A nanobody against a DUF6795 domain-containing protein from Rheinheimera

An arginine on one of the strands of the target, a DUF6795 domain-containing protein from Rheinheimera, marked the site examined here. Around it lay aromatic and aliphatic side chains and several glutamates. The binder was a nanobody, a single antibody domain with three variable loops, CDR1 to CDR3. All structures and outcomes came from a predictive model rather than from measurement, and real binding may differ.

Target sequence: MFSWFKKYDVHLSPAVRGTVLLDGKPLANAVVSRELHYDKEYVDRTSTDSDGNFSFPEKNIRSRKPGGLAEMRTRQVIVVQHQQKNYLLWYLTTSSIAPQQAIVQRLSSLNCDLTNDEQEHVFSNIEKPDFPHSTFSICRWAD

Starting nanobody sequence: QVQLQESGGGLVQPGGSLRLSCAASGTISKFSEFGWYRQAPGKERELVASISDEIDINYAESVEGRFTISRDNVKNTLYLQMNSLKPEDTAMYYCRDLRRLSWGQGTQVTVSS

The predicted pose of the binder on its target:
């Protein structure tokens, strides 16, 4: 089978929505960067609005790499810059090329105060329950 | 924040070897991921190799088998061993913290007879 000619839909990131605060108050006009690495780097940037909100669209690509010999992983990184310091909003790697429900859910509601410590957040993997997801982030989620 | 400083660049003949070092200082996350990038004149920066704390090591196809990335967590130092160097490897080489998207200063590698 000549699978290396086939192109696949590769989901790199769901849409992202979040809020950036500094000590409980909205942080406006902060640059937020998303970097996605799969076969190469895909980088986009936005800025927080007056309420501290930001968003990124869903990112999907067409690639022949899933049909290749090497196993591929997607790295997802989101940072916000404030006073020349980068704060980690999201860091996760996955071998999935399809949307994963728990990741979609978490990236739809990033609530991030720059005064929070960066922590590892372990959460359920709906598609593969034996393999929990993990992200590193200063953001917090309601349970 | 992590501060990154590269060293070990220089001029080398084709077929030669160099070992680049990247010293990391400041606050270091236990689960850090780092990479080596290069930028040749007139070209965009490209990822050459990356390594995580776990076991994931990745290379660009153009350097696989010739370059080796490694780290020393006691010294907080990242290395790039570059063997069988070619003129096409001539570039400014950068160390990068891939979790915080921060860059080092760069070290020049020139492969020329």
């Amino acid at each position: 089978m000549f699978s290396w000619f086939k192109k696949y839909d590769v989901h790199l990131s769901p849409a992202v929505r979040g809020t950036v605060l500094l000590d409980g108050k909205p942080l406006a006009n902060a640059v937020v960067s998303r970097e996605l690495h799969y076969d190469k780097e895909y980088v986009d940037r936005t800025s927080t609005d007056s309420d501290g909100n930001f968003s990124f669209p869903e990112k999907n690509i067409r690639s022949r790499k899933p049909g290749g010999l090497a196993e591929m992983r997607t790295r997802q990184v989101i940072v916000v810059q404030h006073q020349q310091k980068n704060y980690l909003l999201w860091y996760l790697t996955t071998s999935s090329i399809a949307p994963q429900q728990a990741i979609v859910q978490r990236l739809s509601s990033l609530n991030c105060d720059l005064t929070n410590d960066e922590q590892e957040h372990v959460f359920s993997n709906i598609e593969k329950p034996d393999f929990p997801h993990s992200t590193f982030s200063i953001c917090r989620w309601a349970d | 924040q992590v501060q990154l400083q590269e060293s070990g660049g220089g001029l080398v003949q084709p077929g030669g070897s160099l070992r680049l070092s990247c010293a990391a200082s400041g606050t270091i996350s236990k689960f850090s991921e780092f990479g080596w990038y290069r930028q040749a004149p007139g070209k965009e920066r490209e990822l050459v190799a990356s390594i995580s704390d776990e076991i994931d090591i990745n290379y660009a196809e153009s350097v696989e088998g010739r370059f080796t990335i490694s780290r020393d967590n006691v010294k907080n130092t990242l290395y790039l061993q570059m063997n069988s160097l070619k003129p096409e490897d001539t570039a400014m080489y950068y160390c990068r913290d891939l979790r915080r998207l921060s860059w080092g200063q760069g070290t020049q590698v020139t492969v020329s007879s």

Residues were numbered sequentially along each chain, not by an antibody scheme. Each round changed the nanobody and compared the result with the parent sequence, the best design up to that point.

In the starting model, the nanobody's Glu33 formed a salt bridge with that arginine, target Arg75. CDR3 lay across target Val77, Val79, Leu88 and Tyr91. The framework also took part: Gln1 met target Lys85 and Asn86, Tyr37 hydrogen-bonded to target Glu41, Leu47 rested against target His37, and Glu61 paired with target Lys65.

Round 1. Serine 32, a CDR1 residue without steady target contact, was changed to alanine. Computed binding stayed about the same, and the parent sequence was retained. Alanine made no steady contact either, so the lost hydroxyl had probably contributed little in this setting.

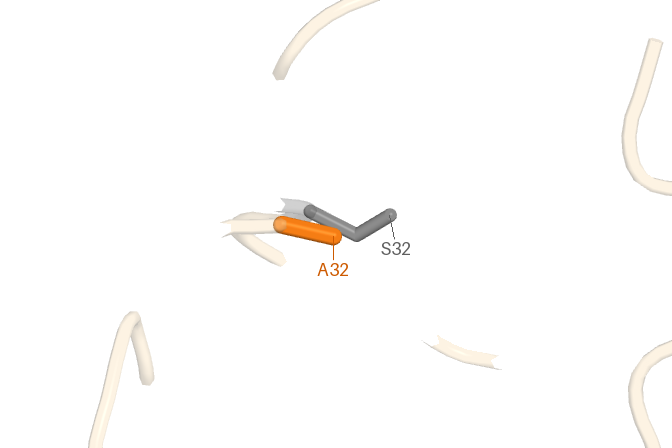
Serine 32 to alanine, with no target residue near enough to draw; close-ups show the old side chain in gray, the new one in orange and target residues in blue. These views use one predicted model apiece and draw its polar contacts as dashes; only those that persist from model to model count as bonds in the text.

Round 2. Aspartate 56 in CDR2 was changed to serine, and in CDR3 arginine 96 to leucine, leucine 98 to alanine and arginine 100 to lysine. Asp56 had paired with target Arg73, Arg96 with target Glu35 and Glu41, and Leu98 had lain against target Arg75. Arg100 had a salt bridge to target Glu118 and a backbone hydrogen bond to target Asn86. Computed binding went down sharply, and the model could not place the variant reliably. Removing two charged partners and a hydrophobic contact together may have been too much, though no single change could be blamed.

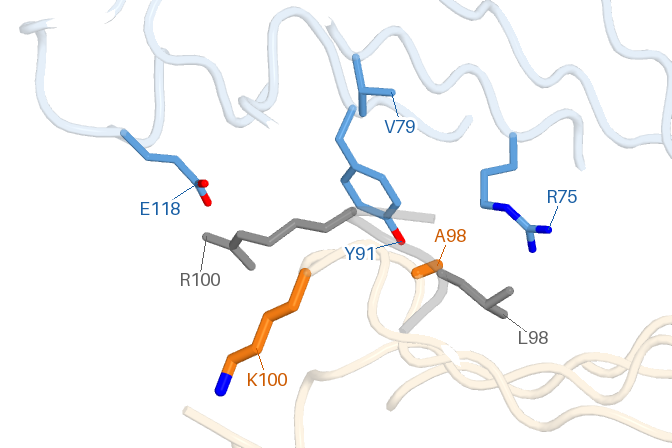
Arginine 100 to lysine and leucine 98 to alanine, with target Arg75, Val79, Tyr91 and Glu118.

Round 3. Leucine 101 in CDR3, which sat against target Glu35, Val77 and Val79, was changed to isoleucine. Computed binding went down. Isoleucine kept target Glu35 and Val79 but touched target Ser33 in place of Val77, and the nanobody's Arg100 lost its backbone bond to target Asn86. The two side chains are isomers, so shape was the likely cause: branching next to the backbone seemed to fit this patch less well.

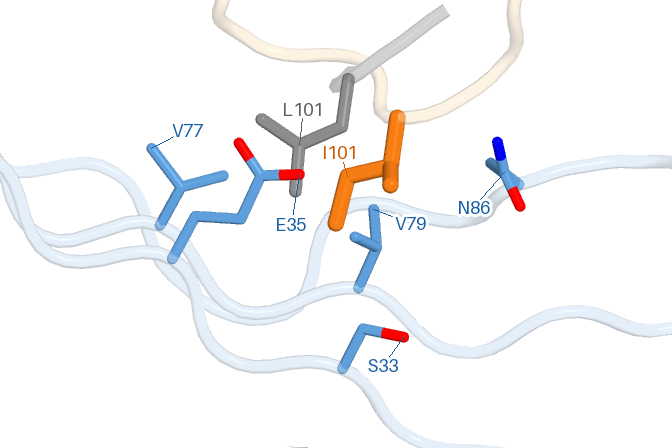
Leucine 101 to isoleucine, with target Ser33, Glu35, Val77, Val79 and Asn86.

Round 4. Phenylalanine 31 in CDR1, in contact with target Phe136, was changed to tryptophan. There was no appreciable shift in computed binding, and the change was not kept. Tryptophan met the same target residue, suggesting that there was room for a larger ring but nothing more for it to gain.

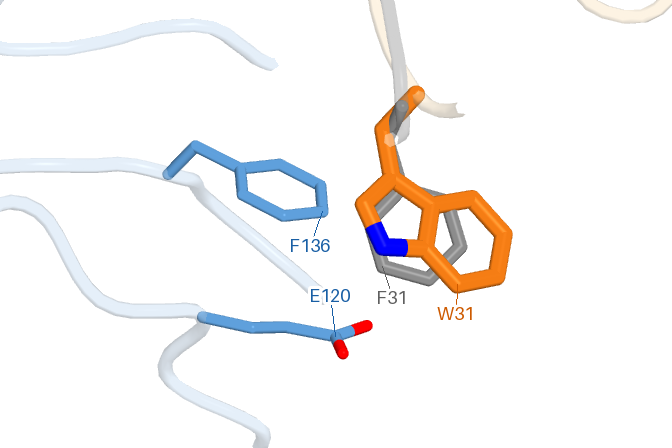
Phenylalanine 31 to tryptophan, with target Glu120 and Phe136.

Round 5. Arginine 100 was changed to tyrosine. The arginine had bonded to target Asn86 through its backbone and to target Glu118 through its charge. Computed binding held level, so the parent sequence stood. Tyrosine preserved the backbone bond, hydrogen-bonded to target Glu118 and leaned on target Leu88. These contacts apparently made up for the salt bridge, so a positive charge did not seem essential here.

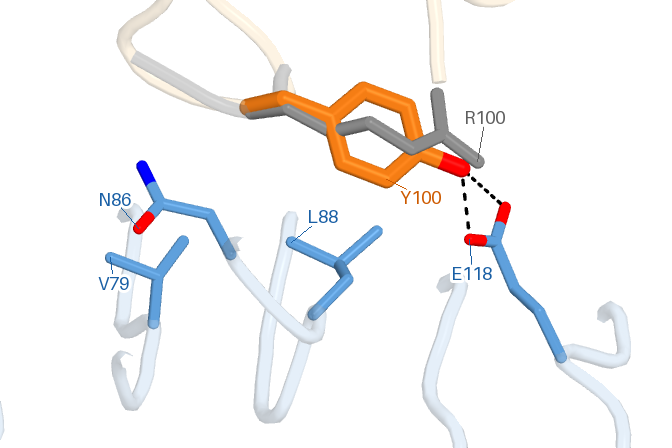
Arginine 100 to tyrosine, with target Val79, Asn86, Leu88 and Glu118.

Round 6. Glutamate 33 was changed to aspartate, leucine 98 to threonine, arginine 99 to valine and leucine 101 to threonine. Glu33 had bonded to target Arg75 and Tyr91, and Leu98 had also touched that arginine. Arg99 had lain along target Leu88, Tyr91 and Phe136, and Leu101 against target Glu35, Val77 and Val79. Computed binding went down steeply, leaving no trustworthy model of the complex. Every replacement was shorter, and two put hydroxyls where leucines had been, so the combination plausibly lost both reach and nonpolar surface.

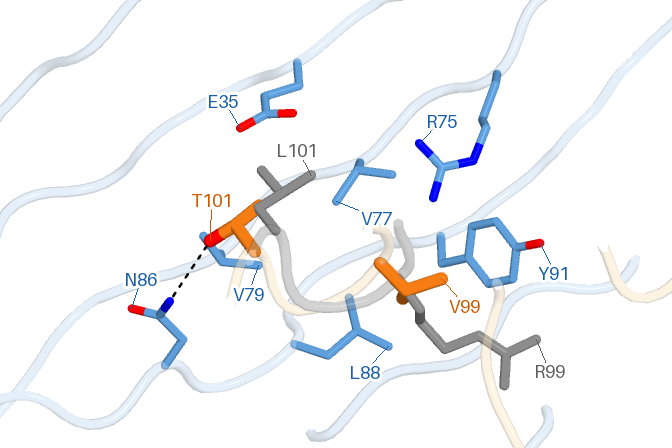
Arginine 99 to valine and leucine 101 to threonine, with target Glu35, Arg75, Val77, Val79, Asn86, Leu88 and Tyr91.

Round 7. Serine 29 was changed to arginine, phenylalanine 31 to tyrosine, arginine 96 to serine and arginine 100 to lysine. Ser29 in CDR1 had no steady contact, Phe31 touched target Phe136, Arg96 bridged target Glu35 and Glu41, and Arg100 held target Asn86 and Glu118. The variant's computed binding went down. Tyr31 and Lys100 reproduced the old contacts, and the nanobody's Leu47 gained a backbone bond to target Glu41, but neither Arg29 nor Ser96 engaged the target. Losing the salt bridges at position 96 was the likeliest cause, although it was not tested alone.

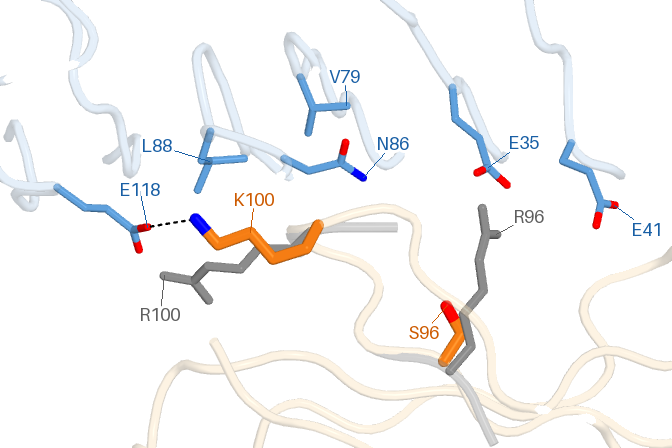
Arginine 100 to lysine and arginine 96 to serine, with target Glu35, Glu41, Val79, Asn86, Leu88 and Glu118.

Round 8. Phenylalanine 31, the neighbor of target Phe136, was changed to leucine. Computed binding was essentially unchanged, and phenylalanine stayed. Leucine still reached target Phe136. Together with round 4, this suggested that neither the size nor the aromatic character of this side chain mattered much.

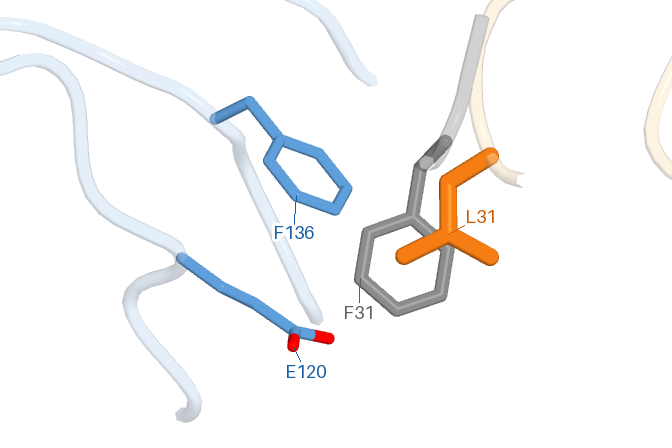
Phenylalanine 31 to leucine, with target Glu120 and Phe136.

Round 9. Phenylalanine 31 was changed to tyrosine, glutamate 33 to lysine, arginine 96 to alanine and arginine 99 to histidine. On the target, Phe31 had touched Phe136, Glu33 had bonded to Arg75 and Tyr91, Arg96 had paired with Glu35 and Glu41, and Arg99 had covered Leu88, Tyr91 and Phe136. Computed binding went down by a wide margin, and the variant's position on the target was uncertain. In the parent's arrangement, Lys33 would have faced the like charge of target Arg75, while Ala96 offered the target glutamates no partner. Either or both may have contributed.

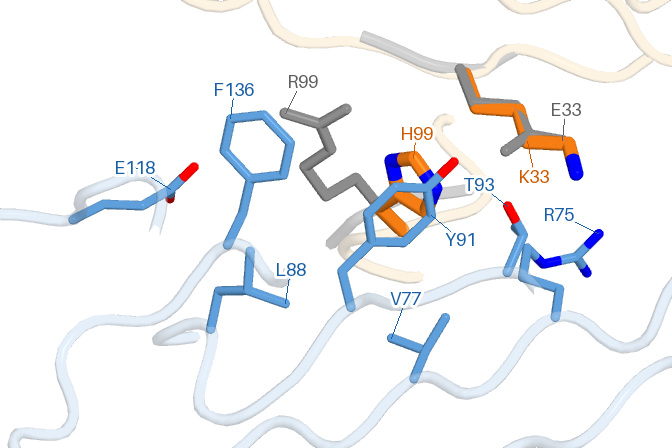
Arginine 99 to histidine and glutamate 33 to lysine, with the variant laid onto the earlier design's pose, beside target Arg75, Val77, Leu88, Tyr91, Thr93, Glu118 and Phe136.

Round 10. Isoleucine 28 in CDR1 was changed to methionine, and asparagine 58 in CDR2 to tryptophan. Neither original residue had a steady target contact. Computed binding went up, and the variant became the parent sequence. Met28 remained clear of the target, whereas Trp58 reached target His37, and the nanobody's Glu33 nestled against target Arg75. A broad ring against the histidine was the more likely source of the gain, but the two changes were not separated.

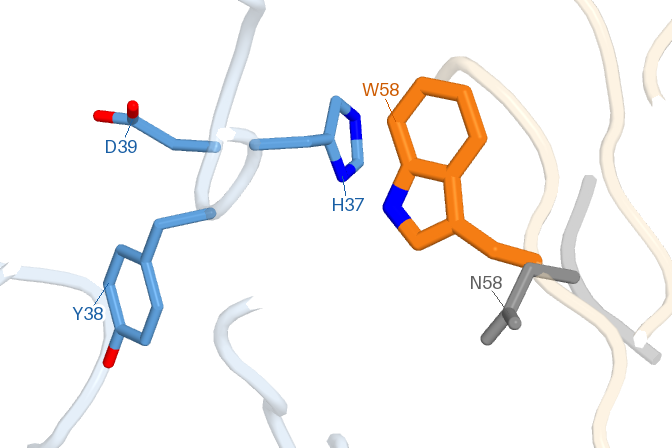
Asparagine 58 to tryptophan, with target His37, Tyr38 and Asp39.

Round 11. Arginine 99 was changed to proline. In the current parent sequence, the arginine lay against target Tyr91 and Phe136 and formed a salt bridge with target Glu118. Computed binding went up, and proline was carried forward. It gave up target Phe136 and Glu118 but fitted against target Leu88 and Tyr91. Elsewhere, the nanobody's Phe31, Asp56 and Arg100 gained close contact with target Glu120, Arg73 and Leu88, respectively. Proline's compact nonpolar ring probably suited this surface, and its restricted backbone may have steadied CDR3.

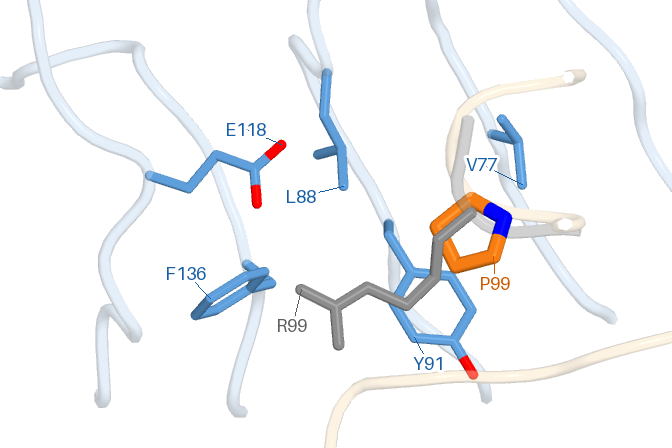
Arginine 99 to proline, with target Val77, Leu88, Tyr91, Glu118 and Phe136.

Round 12. Phenylalanine 31 was changed to valine, isoleucine 55 to glycine, tryptophan 58 to aspartate and arginine 100 to tyrosine. Phe31 had touched target Glu120 and Phe136, Ile55 in CDR2 nothing steadily, Trp58 target His37, and Arg100 target Asn86, Leu88 and Glu118. Computed binding went down markedly. Val31 met target Tyr91 and Phe136, Gly55 made no contact, and Tyr100 behaved as in round 5. Asp58 left target His37 for a salt bridge with target Arg73. The nanobody's Ser29 gained a hydrogen bond to target Glu118, while its Leu101 lost a backbone bond that the parent sequence made to target Asn86. The new polar contacts apparently did not offset the missing tryptophan ring, and glycine may also have loosened CDR2.

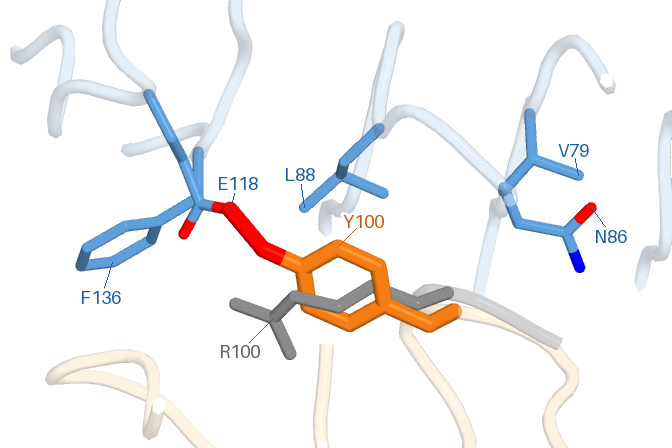
Arginine 100 to tyrosine, with target Val79, Asn86, Leu88, Glu118 and Phe136.

Round 13. Phenylalanine 31 was changed to tyrosine, serine 32 to glycine, proline 99 to alanine and leucine 101 to phenylalanine. On the target, Phe31 had met Glu120 and Phe136, Ser32 had grazed Tyr91, and Pro99 had covered Leu88 and Tyr91. Leu101 had sat against target Glu35, Val77 and Val79, with its backbone bonded to target Asn86. Together these changes sent computed binding down. The CDR1 replacements kept their contacts, but Ala99 and the unchanged Arg100 both lost target Leu88. Phe101 retained the side-chain contacts without the backbone bond. This pointed to a poorer fit of CDR3, though not to one particular change.

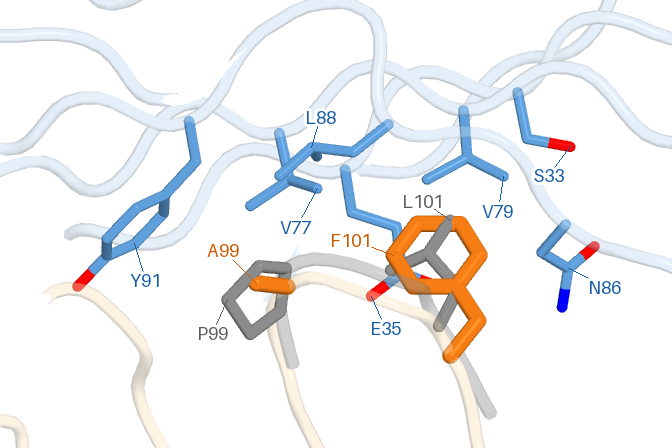
Leucine 101 to phenylalanine and proline 99 to alanine, with target Ser33, Glu35, Val77, Val79, Asn86, Leu88 and Tyr91.

Round 14. Glutamate 33 was changed to valine and aspartate 56 to lysine. In this parent sequence, Glu33 paired with target Arg73 and Arg75 and hydrogen-bonded to target Tyr91, while Asp56 also paired with target Arg73. Computed binding went down a long way. Val33 touched only target Tyr91, Lys56 sat close to the like charge of target Arg73, and the nanobody's Arg100 slipped off target Leu88. Stripping both acidic partners from the target arginines and adding a positive charge probably explained the loss.

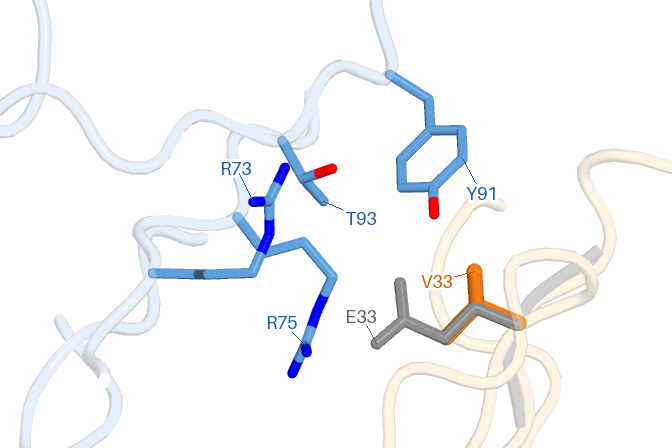
Glutamate 33 to valine, with target Arg73, Arg75, Tyr91 and Thr93.

Round 15. Proline 99 was changed to tryptophan and arginine 100 to methionine. Both had rested on target Leu88; the proline also touched target Tyr91, and the arginine bonded to target Asn86 and Glu118. Computed binding went down heavily. Trp99 covered target Leu88, Tyr91 and Phe136, but Met100 kept only target Asn86. The nanobody's Gln1 and Leu101 lost their hydrogen bonds to that asparagine, and its Phe31 lost target Glu120. The bulky ring may have displaced the loop, and methionine, unlike arginine or tyrosine, had no hydrogen-bond donor on its side chain for target Glu118.

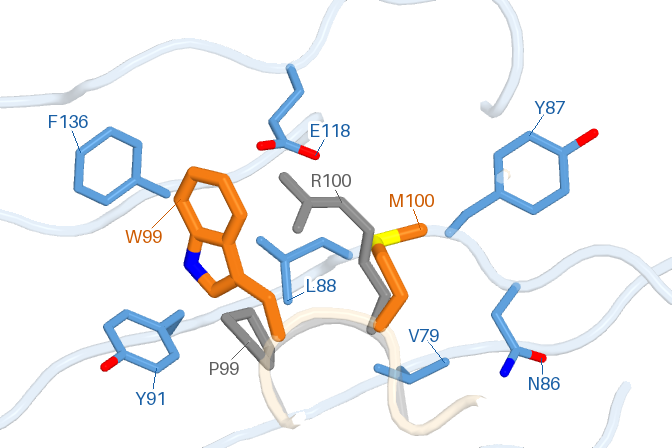
Proline 99 to tryptophan and arginine 100 to methionine, with target Val79, Asn86, Tyr87, Leu88, Tyr91, Glu118 and Phe136.

Round 16. Phenylalanine 31 was changed to isoleucine, serine 52 to threonine, isoleucine 55 to aspartate and serine 102 to glutamine. Phe31 had touched target Glu120 and Phe136, and Ile55 had no steady contact. Ser52 in CDR2 had only brushed target Tyr91, as had Ser102 in CDR3 target Asn86. Computed binding went up, making this the new parent sequence. Ile31 and Asp55 had no steady contacts, and those of Thr52 and Gln102 remained marginal. The nanobody's Ser32 now rested on target Tyr91 and its Ser50 hydrogen-bonded to target Arg75, while Gln1 lost its bond to target Asn86 and Asp56 drew back from target Arg73. The changed residues' own contacts did not explain the gain, which may have come from a small resettling of the loops.

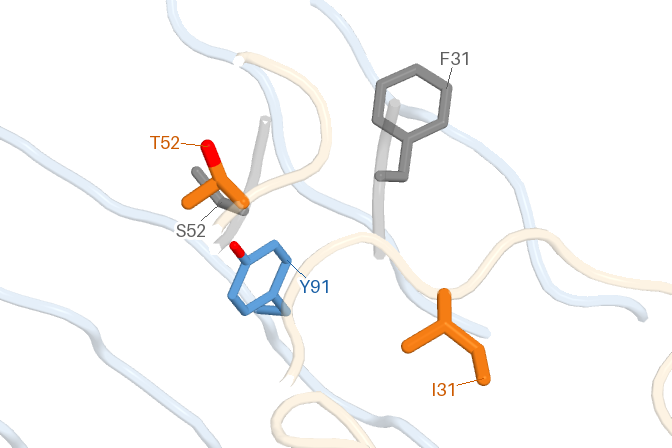
Phenylalanine 31 to isoleucine and serine 52 to threonine, with the old binder laid onto the new pose, beside target Tyr91.

Round 17. Proline 99, still against target Leu88 and Tyr91, was changed to tryptophan, this time alone. Computed binding went down. Tryptophan kept both contacts and added target Phe136, but the nanobody's Ser32 lost target Tyr91, and its Ser50 and Leu98 lost target Arg75. The larger side chain seemed to gain its extra contact by pushing other residues away from the site.

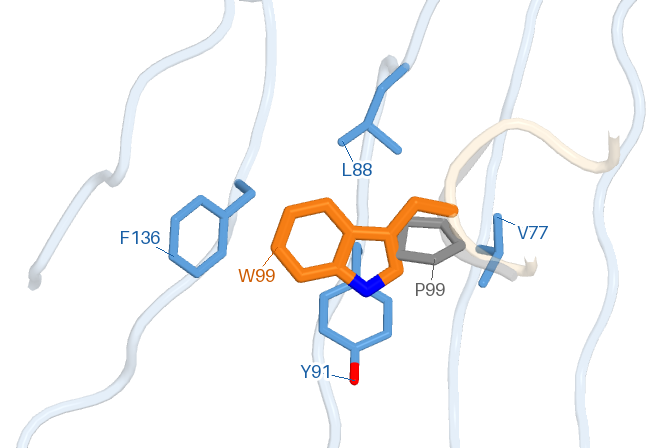
Proline 99 to tryptophan, with target Val77, Leu88, Tyr91 and Phe136.

Round 18. Glutamate 33 and aspartate 56 were each changed to tryptophan, tryptophan 58 to leucine and leucine 98 to methionine. On the target, Glu33 had bonded to Arg75 and Tyr91, Asp56 had skimmed Arg73, Trp58 had touched His37, and Leu98 had lain against Arg75. Computed binding went down, and the nanobody shifted on the target. Trp33 spread over target His37, Arg75, Val77 and Tyr91, and Trp56 reached target Glu71, but Leu58 had no steady contact and Met98 only faint ones. The nanobody's Lys30 and Ile31 gained target Phe136, and Ile31 also target Tyr91, while Ser32, Leu47 and Ser50 lost their contacts. The added bulk apparently did not replace the salt bridge to target Arg75 or the ring at position 58.

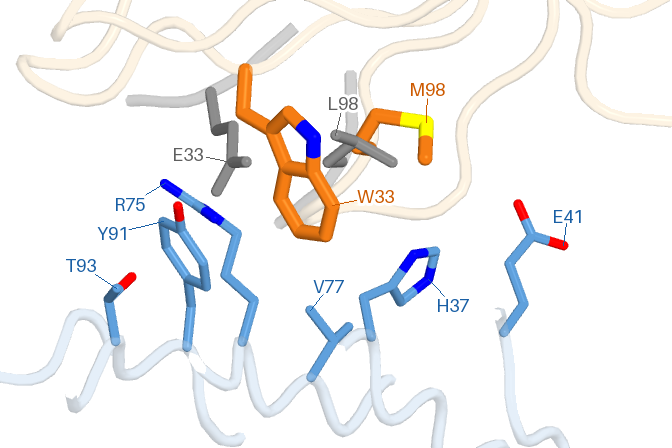
Glutamate 33 to tryptophan and leucine 98 to methionine, with target His37, Glu41, Arg75, Val77, Tyr91 and Thr93.

The best design was the parent sequence established in round 16. It carried Met28 and Trp58 from round 10, Pro99 from round 11, and Ile31, Thr52, Asp55 and Gln102 from round 16. Its computed binding was far above that of the starting nanobody, and its interface was modelled with confidence.

Final nanobody sequence: QVQLQESGGGLVQPGGSLRLSCAASGTMSKISEFGWYRQAPGKERELVASITDEDDIWYAESVEGRFTISRDNVKNTLYLQMNSLKPEDTAMYYCRDLPRLQWGQGTQVTVSS

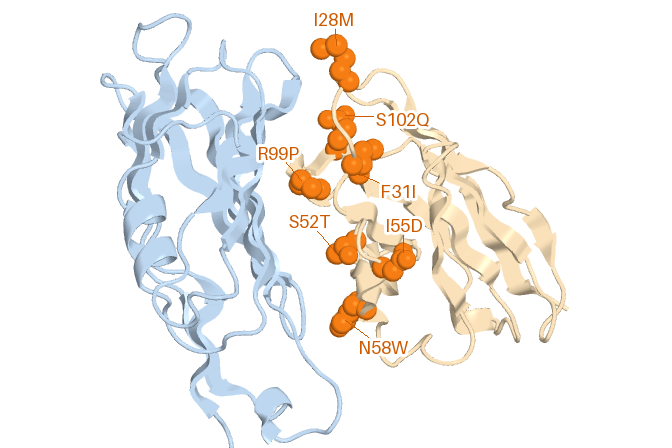
The whole final complex, with the target in pale blue, the nanobody in pale orange and side chains that differ from the start as orange spheres.

The predictions favored a binder that matched the target's charges. Target Arg75 was met by a glutamate at nanobody position 33, which also bonded to target Tyr91, with support from Ser50 and Leu98. Arginine at position 96 paired with target Glu35. Position 100 suited a long side chain able to donate a hydrogen bond to target Glu118, either arginine or, in the starting background, tyrosine. The framework residues Gln1, Tyr37, Leu47 and Glu61 remained in contact throughout the successive parents' start and end points but were never varied.

On the nonpolar surfaces, the predictions favored fit over size: proline at position 99 against target Leu88 and Tyr91, and leucine at 101 over target Val77 and Val79, with the CDR3 backbone bonded to target Asn86. Tryptophan at 58, against target His37, accompanied a gain, whereas position 31 was permissive and contact with target Phe136 appeared dispensable. Tryptophan at 99 and isoleucine at 101 each lowered computed binding alone. On the weaker evidence of combined changes, the predictions also disfavored removing the charges at 33 and 96, replacing the ring at 58, and placing lysine opposite target Arg73 or Arg75.